Antibody Fv design against Ribonuclease VapC

One helical arginine stands out at this site on Ribonuclease VapC, a target from Bacteria candidate phyla. In the starting model, loops from both the antibody's heavy chain (HC) and light chain (LC) gather around it. Every structure here is predicted, and the binding outcomes are computed from those predicted interfaces rather than measured.

Target sequence: MTRVVVDASVAVKWFVPEELSPEARMFLAAEYELLAPDLLWAELGNALWKKHRRRELDPRTARRLLRDFSRIRIEYHASERWTETALDLAIRHGVTVYDGLYLALATGSGCRLVTADRRLHEACRKGPLRHLVDWVREIP

Starting design: VH: QVQLQQSGPELEKPGASVKISCKASGYTFTDYPINWVKQSHGKSLEWIGLIFPVRGHASYNQKFRGKATLTVDKSSSTAYMDLLSLTSEDSAVYFCARFIIGFPWEAYWGSGTPVTVSS VL: DIELTQSPAIMSASPGEKVTMTCSASSSVKFIHWYQQKSGTSPKRWIYDTSKLASGVPGRFSGSGSGNSYSLTISSVEAEDDATYYCQQDWRYPWTFGSGTKVEIK

Co-folded model of the target and the binder:
């Protein structure tokens, strides 16, 4: 029953065992409705590519994991619908437009963004967005 | 190798409670959820719910809310299911299973715990 | 809840026969998984993501389907295939299983 926006930092942890993966998997529980901008697909692909560059993931596995992501039911929102709000948030708060898409969706959906991206969490923690973003380990 | 060792058969009276255990070995207990499944006479399989040992967070099939309670003990790598207010309808074999959400190719099942509720 | 209806409930086959069983979902799902269960044992994952064979599953098994309609086929049954086969969905909570198809080998 709890709606949450998730980003690629959380989604990659569902499939790639690493720090905070157990905590990230808890958002796959029945109580959560997962939302994301459709940009999530591109960002997940980029996260897997970065792991490949660091020699943590071979190309075949990276491609398979990206395809396997479709097993997770997520309510996708068209990024175009949220881009103007995302730009406003980026300008006002010094985040990227990409981060802004997740924040805009969370605001517009009346819910919070859960992230495992420390940079994003720290950027929002001390400002007016502090109530919009949760760290992945601090779930209810 | 991954193993889920379940407690033995239970025989109980209506109105009693029973606690079934599922001891995990061969992997890091806190990394994956444990699911519970009921198999009634007549071959039906029903998903009861799951628990994430990292925080002890449980999700339930609405049908089993108030009937089943899922817990874990991280120090012993053991998951538990309590069945409350037993009736003959609760007579079944109960399985614990490590299903990986999003990874159905890695499923490990316990051997099952028969529960018989006699009138 | 997504109800999974399996057909037939029971079938008999002689070694070498081709058998097909079906799993019909009350609402569209993304994937169907299949489990094999022999008497007195726990279920074993057999086919996942509709068509992919679990490790150690003989090549005579195949799965297909999409949307609401799925099937498991054994191209040429063998005595060891005597078991009950269950379909399962994990697209929507609660996760649900079919009632099973019991395959009896003569």
């Amino acid at each position: 029953m709890t709606r949450v926006v998730v980003d690629a930092s959380v989604a990659v942890k569902w499939f790639v065992p690493e720090e905070l993966s157990p905590e990230a998997r808890m958002f796959l529980a029945a109580e959560y409705e997962l939302l994301a901008p459709d940009l999530l697909w591109a960002e997940l692909g980029n996260a897997l590519w970065k792991k490949h560059r660091r020699r943590e993931l071979d190309p075949r596995t990276a491609r398979r994991l990206l395809r396997d992501f479709s097993r997770i039911r997520i309510e996708y929102h068209a990024s175009e619908r949220w881009t103007e709000t995302a730009l406003d948030l980026a300008i006002r708060h010094g985040v990227t437009v990409y981060d802004g898409l997740y924040l805009a969706l969370a605001t517009g959906s009346g819910c919070r963004l859960v992230t495992a991206d420390r940079r994003l969490h720290e950027a929002c923690r001390k400002g007016p967005l502090r109530h919009l973003v949760d760290w992945v380990r601090e779930i209810p | 190798q991954v193993q889920l060792q379940q407690s033995g058969p239970e025989l109980e009276k209506p109105g009693a409670s029973v606690k079934i255990s599922c001891k995990a070995s061969g992997y890091t207990f806190t990394d994956y959820p444990i699911n519970w499944v009921k198999q009634s006479h007549g071959k039906s399989l029903e998903w009861i719910g799951l628990i994430f040992p990292v925080r002890g967070h449980a999700s339930y099939n609405q049908k089993f809310r108030g009937k089943a309670t899922l817990t874990v003990d991280k120090s012993s790598s053991t998951a538990y299911m309590d069945l409350l207010s037993l009736t003959s309808e609760d007579s079944a074999v109960y399985f614990c299973a490590r299903f990986i959400i999003g990874f159905p190719w890695e499923a490990y099942w316990g051997s099952g715990t028969p529960v018989t509720v006699s009138s | 809840d997504i109800e999974l209806t399996q057909s037939p409930a029971i079938m008999s086959a002689s070694p070498g026969e081709k058998v097909t069983m079906t799993c019909s979902a009350s609402s569209s799902v993304k994937f169907i998984h299949w489990y094999q269960q022999k008497s007195g044992t726990s279920p074993k994952r057999w086919i996942y993501d509709t068509s992919k064979l679990a490790s150690g599953v003989p090549g005579r098994f195949s799965g297909s389907g999409s949307g609401n309609s799925y099937s498991l086929t054994i191209s040429s049954v063998e005595a060891e295939d005597d078991a009950t086969y269950y379909c399962q969905q994990d697209w929507r909570y609660p996760w649900t299983f079919g009632s099973g198809t019991k395959v009896e080998i003569k």

Numbering is sequential along each chain. Antibody residues carry HC or LC, and all others belong to the target. The arginine is R71, which meets CDR-H3, CDR-L1 and CDR-L2. Elsewhere, CDR-H2 lies over the helix bearing P22, R25 and M26, while CDR-L3 reaches L28, A29, A30 and R73. The starting design is the first running best.

Round 1. HC T30S and HC G102D are tried together. HC T30 in CDR-H1 only grazes P22, and HC G102 in CDR-H3 brushes F15, R71 and I72. The predicted outcome is a loss of affinity, so neither is kept. The serine stays marginal, while the aspartate lies against W14 and F15 and forms a salt bridge with R25. Nearby, new polar contacts form with R71, but HC W105 leaves D68 and R71. Placing a charge against aromatic rings may cost more than the salt bridge returns, though the mutations are not tested separately.

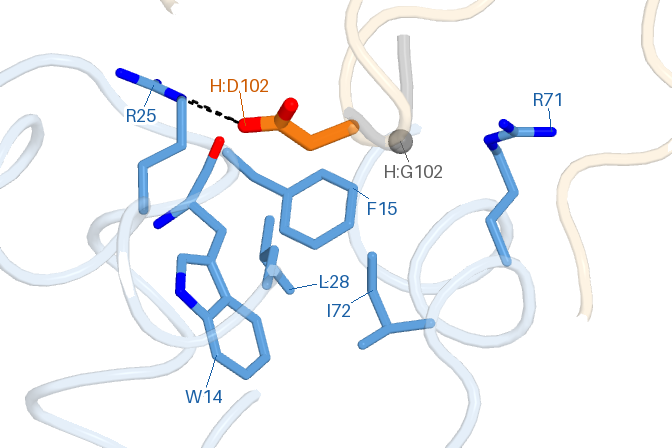
HC G102D near target W14, F15, R25 and R71, with the old side chain gray, the new one orange and target residues blue. Each close-up shows one of several predicted models, with close polar atoms joined by dashes; the text counts only contacts that most of the models share.

Round 2. HC H57F changes a CDR-H2 histidine that rests on M26 and hydrogen bonds to E31. Binding-wise, the variant is predicted to be improved, and it becomes the running best. The phenylalanine spreads across M26, A29, E31 and Y32, and framework residue HC R65 gains a salt bridge with E31. The larger nonpolar ring probably covers this patch better, while E31 finds another partner.

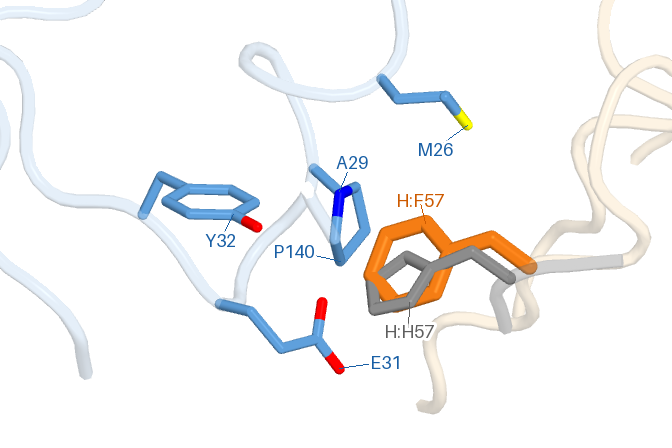
HC H57F with target M26, A29, E31 and Y32.

Round 3. HC V54P is paired with HC F57H, both in CDR-H2. The valine sits on P22 and M26, and the phenylalanine covers M26, A29, E31 and Y32. Evaluated in the model, the pair hurts binding badly and is dropped. Proline touches P22 but loses M26, histidine returns to its earlier contacts, and the HC R65 salt bridge disappears. The reversal presumably gives back the gain of round 2, and the size of the loss suggests that proline adds a cost of its own.

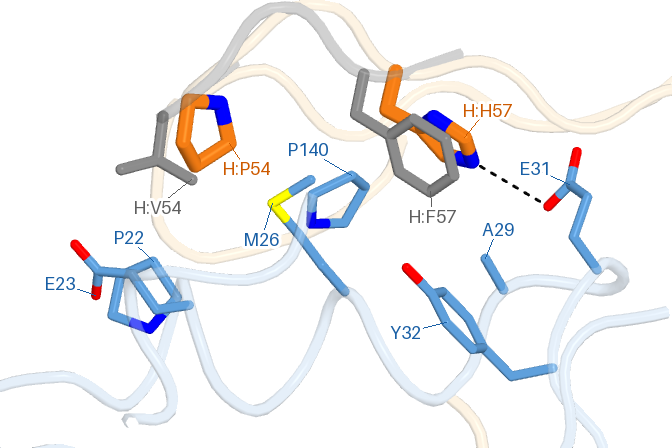
HC V54P and HC F57H with target P22, M26, E31 and Y32.

Round 4. HC V54L comes with LC Y93T. The valine contacts P22 and M26, while the CDR-L3 tyrosine lies on A29 and A30 and hydrogen bonds to the L28 backbone. Think of this pair as a large predicted downgrade to binding, and it is not carried forward. The model cannot place the antibody with confidence, so there are no new contacts to interpret. Leucine may be too long and threonine too short, but either could be responsible.

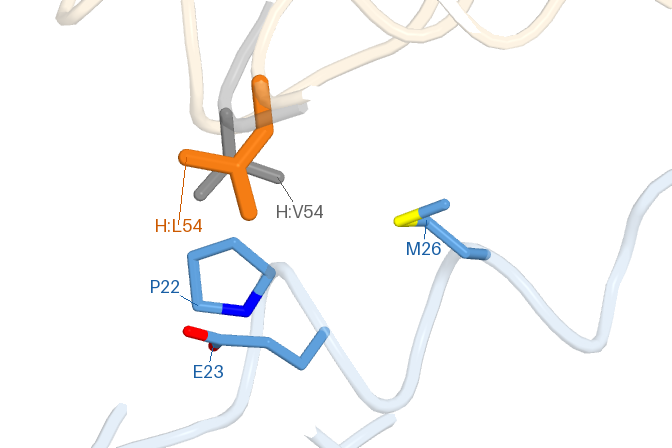
HC V54L with target P22, E23 and M26.

Round 5. LC W91Y replaces a CDR-L3 tryptophan that lies against R71 and R73. The predicted outcome is a loss of affinity, and tryptophan stays. Tyrosine keeps R73 but no longer reaches R71, and LC K30 trades its packing against S70 for a hydrogen bond to that residue's backbone. Aromatic faces suit arginine side chains, but the smaller ring with an added hydroxyl apparently fits less well here.

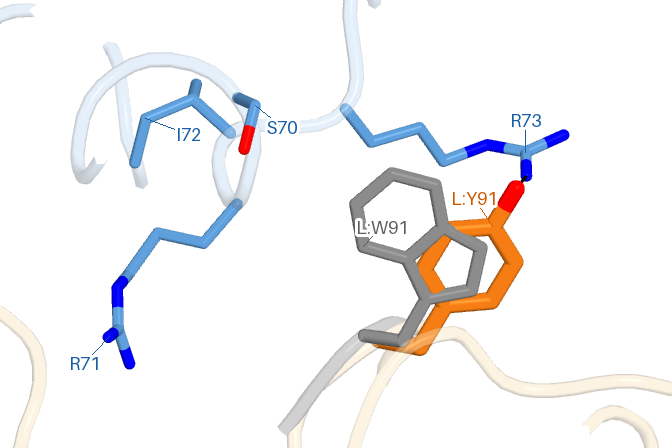
LC W91Y with target S70, R71 and R73.

Round 6. HC V54T and HC S59I both alter CDR-H2. The valine rests on P22 and M26, and the serine hydrogen bonds to E31 and the A30 backbone. Binding-wise, the variant is predicted to be severely impaired, and the running best stands. No reliable binding arrangement emerges. Threonine puts a hydroxyl on a nonpolar patch and isoleucine removes one from a polar spot, so both are plausible causes.

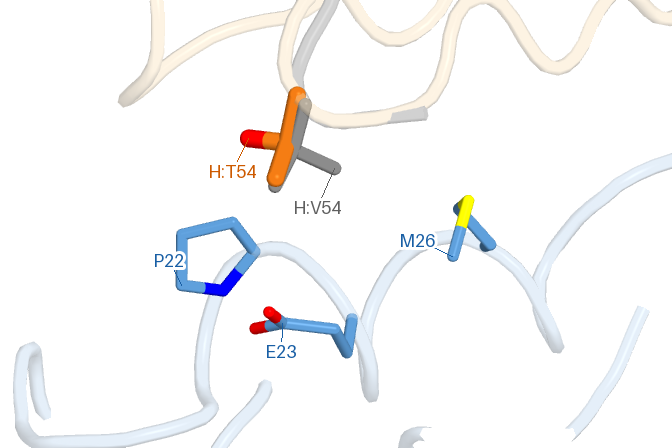
HC V54T, laid onto the earlier design's pose, with target P22, E23 and M26.

Round 7. LC F31Y is combined with LC D49N. The CDR-L1 phenylalanine leans on R71, and the CDR-L2 aspartate forms a salt bridge with R71 while sitting near the like-charged D68. In the prediction, the pair neither helps nor hurts binding appreciably, and it is not adopted. Tyrosine keeps R71 and adds a hydrogen bond to S70, asparagine hydrogen bonds to D68 and R71, and HC I101 slips off L28. The new bonds and relief from repulsion may roughly offset the lost salt bridge.

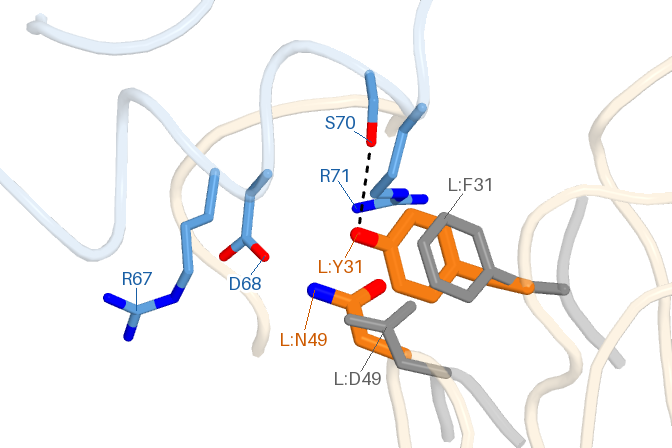
LC F31Y and LC D49N with target D68, S70 and R71.

Round 8. HC V54R alone replaces the valine over P22 and M26. Think of it as a major downgrade to predicted binding, so valine remains. Arginine touches P22 and forms a salt bridge with E23, but the M26 contact is gone. This position seems to need a compact nonpolar side chain, which also fits the earlier paired substitutions there.

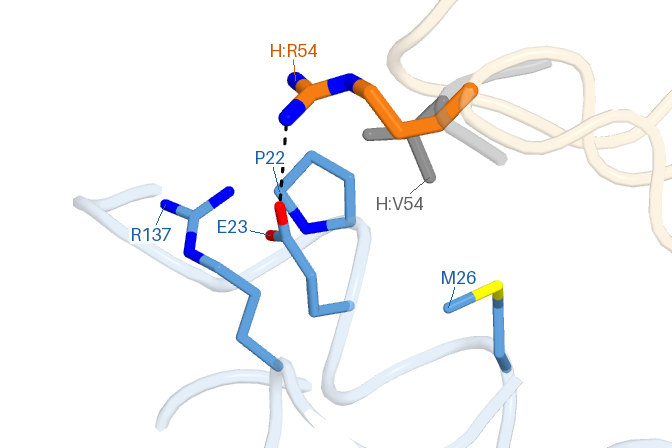
HC V54R with target P22, E23 and M26.

Round 9. LC Y93K replaces the tyrosine that covers A29 and A30 and bonds to the L28 backbone. The predicted outcome is a large loss of affinity, and the mutation is discarded. Lysine preserves these contacts and adds a hydrogen bond to the A29 backbone, while LC K30 loses S70. The contacts alone do not explain so large a drop. A flexible, charged chain may be a poor substitute for a flat ring over alanines.

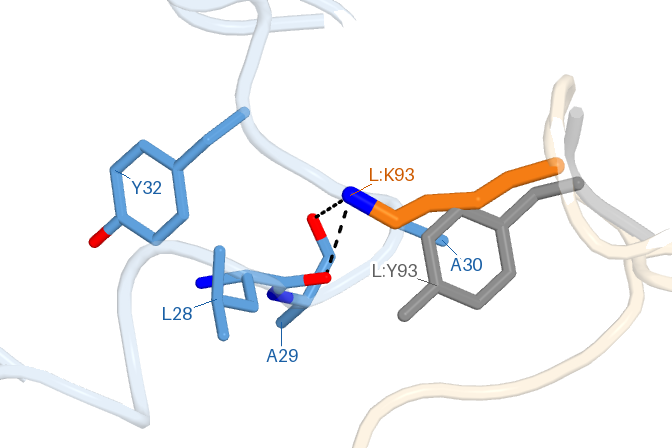
LC Y93K with target L28, A29 and A30.

Round 10. HC G102V adds a side chain to the CDR-H3 glycine, which in the running best only skims R71. Binding-wise, the modelled variant is improved and becomes the running best. Valine settles against W14 and F15, and HC F103 gains R25, although HC W105 loses D68. The aspartate of round 1 reaches the same rings, so the benefit probably comes from filling this space with something nonpolar.

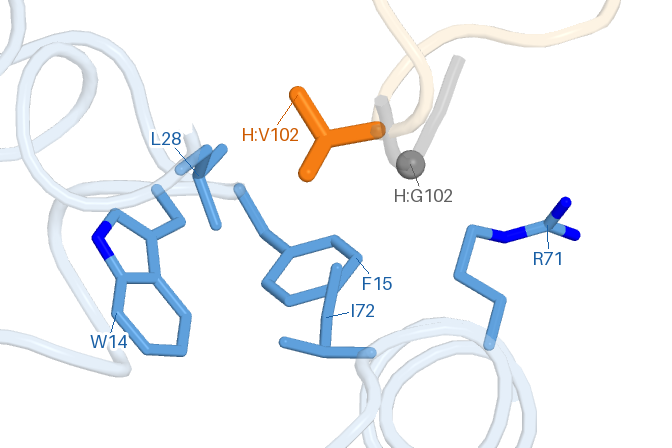
HC G102V with target W14, F15 and L28.

Round 11. HC R55K is tried with LC W95I. The CDR-H2 arginine lies on M26 and hydrogen bonds to the R137 backbone, while the CDR-L3 tryptophan has no lasting target contact. Evaluated computationally, the pair helps binding, and both mutations enter the running best. Lysine makes the same contacts as arginine, isoleucine likewise has no lasting contact, and HC I101 shifts from I72 to R71. These changes offer no clear explanation, and neither mutation can be credited alone.

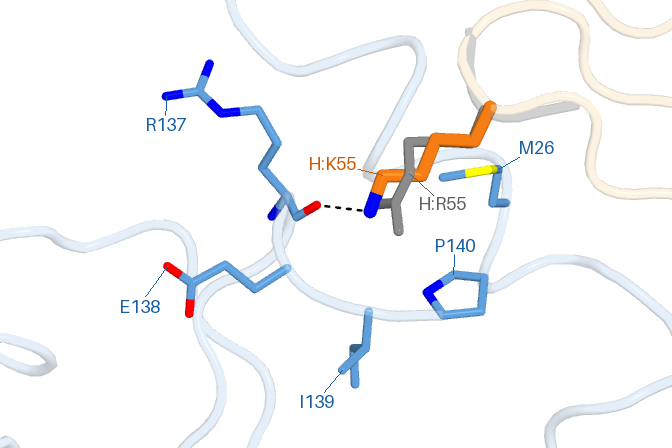
HC R55K with target M26, R137 and I139.

Round 12. LC D49Q changes the aspartate that forms a salt bridge with R71. Think of it as a predicted downgrade to binding, and aspartate stays. Glutamine merely rests against R71, and new contacts from HC V102 to R71 and LC Y93 to L28 do not compensate. The likely cost is losing the salt bridge without gaining the hydrogen bonds that asparagine makes in round 7.

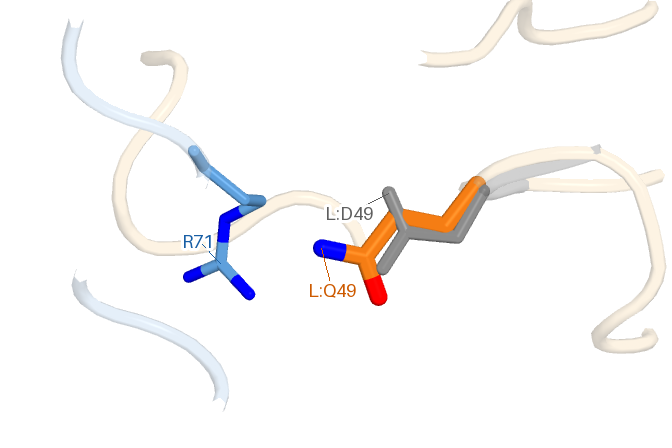
LC D49Q with target R71.

Round 13. LC W91F revisits the tryptophan against R71 and R73. The predicted outcome is little or no change in affinity, and the running best is retained. Like tyrosine, phenylalanine keeps R73 and loses R71, and LC K30 bonds to the S70 backbone. Losing R71 is therefore unlikely to explain round 5 by itself. The tyrosine hydroxyl may matter, although the two rounds start from different designs.

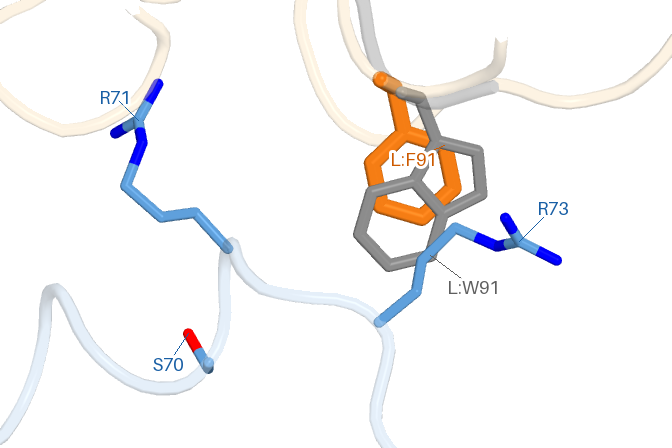
LC W91F with target S70, R71 and R73.

Round 14. LC D49E lengthens the acidic side chain paired with R71. Binding-wise, the variant is predicted to be essentially unchanged, and it is not kept. Glutamate holds the salt bridge, while LC K52 comes close to the like-charged R71. Set beside the similarly sized glutamine, this suggests that charge matters more here than length.

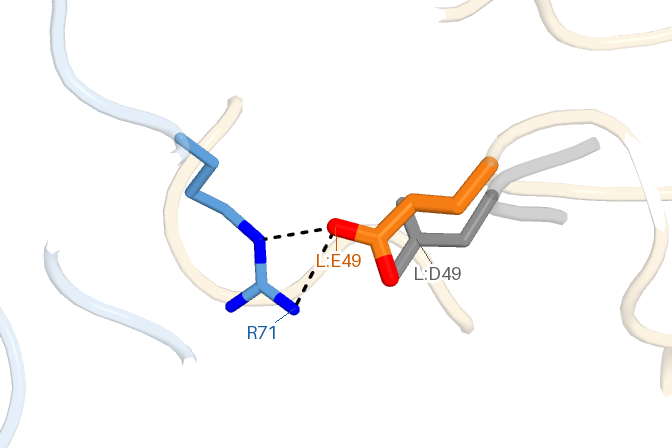
LC D49E with target R71.

The overall best is the round 11 design, carrying HC R55K, HC H57F, HC G102V and LC W95I. Its interface is modelled with confidence, and its predicted binding is far better than that of the start.

Final design: VH: QVQLQQSGPELEKPGASVKISCKASGYTFTDYPINWVKQSHGKSLEWIGLIFPVKGFASYNQKFRGKATLTVDKSSSTAYMDLLSLTSEDSAVYFCARFIIVFPWEAYWGSGTPVTVSS VL: DIELTQSPAIMSASPGEKVTMTCSASSSVKFIHWYQQKSGTSPKRWIYDTSKLASGVPGRFSGSGSGNSYSLTISSVEAEDDATYYCQQDWRYPITFGSGTKVEIK

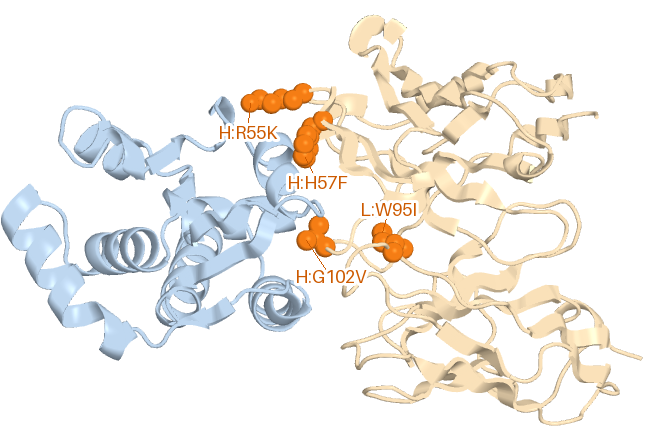
The final complex, with the target pale blue, the binder pale orange and side chains that differ from the start as orange spheres.

The predictions favor nonpolar cover on the target's hydrophobic patches: valine at HC 54 over P22 and M26, phenylalanine at HC 57 across M26, A29 and Y32, and valine at HC 102 against W14 and F15. They also favor keeping tyrosine at LC 93 over A29 and A30, and tryptophan or phenylalanine at LC 91 beside R73. R71 suits an acid of either length at LC 49, with asparagine tolerated alongside LC F31Y. In the best model, HC S59 and HC R65 supply polar partners for E31, and HC K55 bonds to the R137 backbone.

The predictions disfavor glutamine at LC 49, tyrosine at LC 91, and charged side chains at HC 54, LC 93 and probably HC 102. On this surface, a new salt bridge or hydrogen bond is not expected to repay the loss of a good nonpolar fit.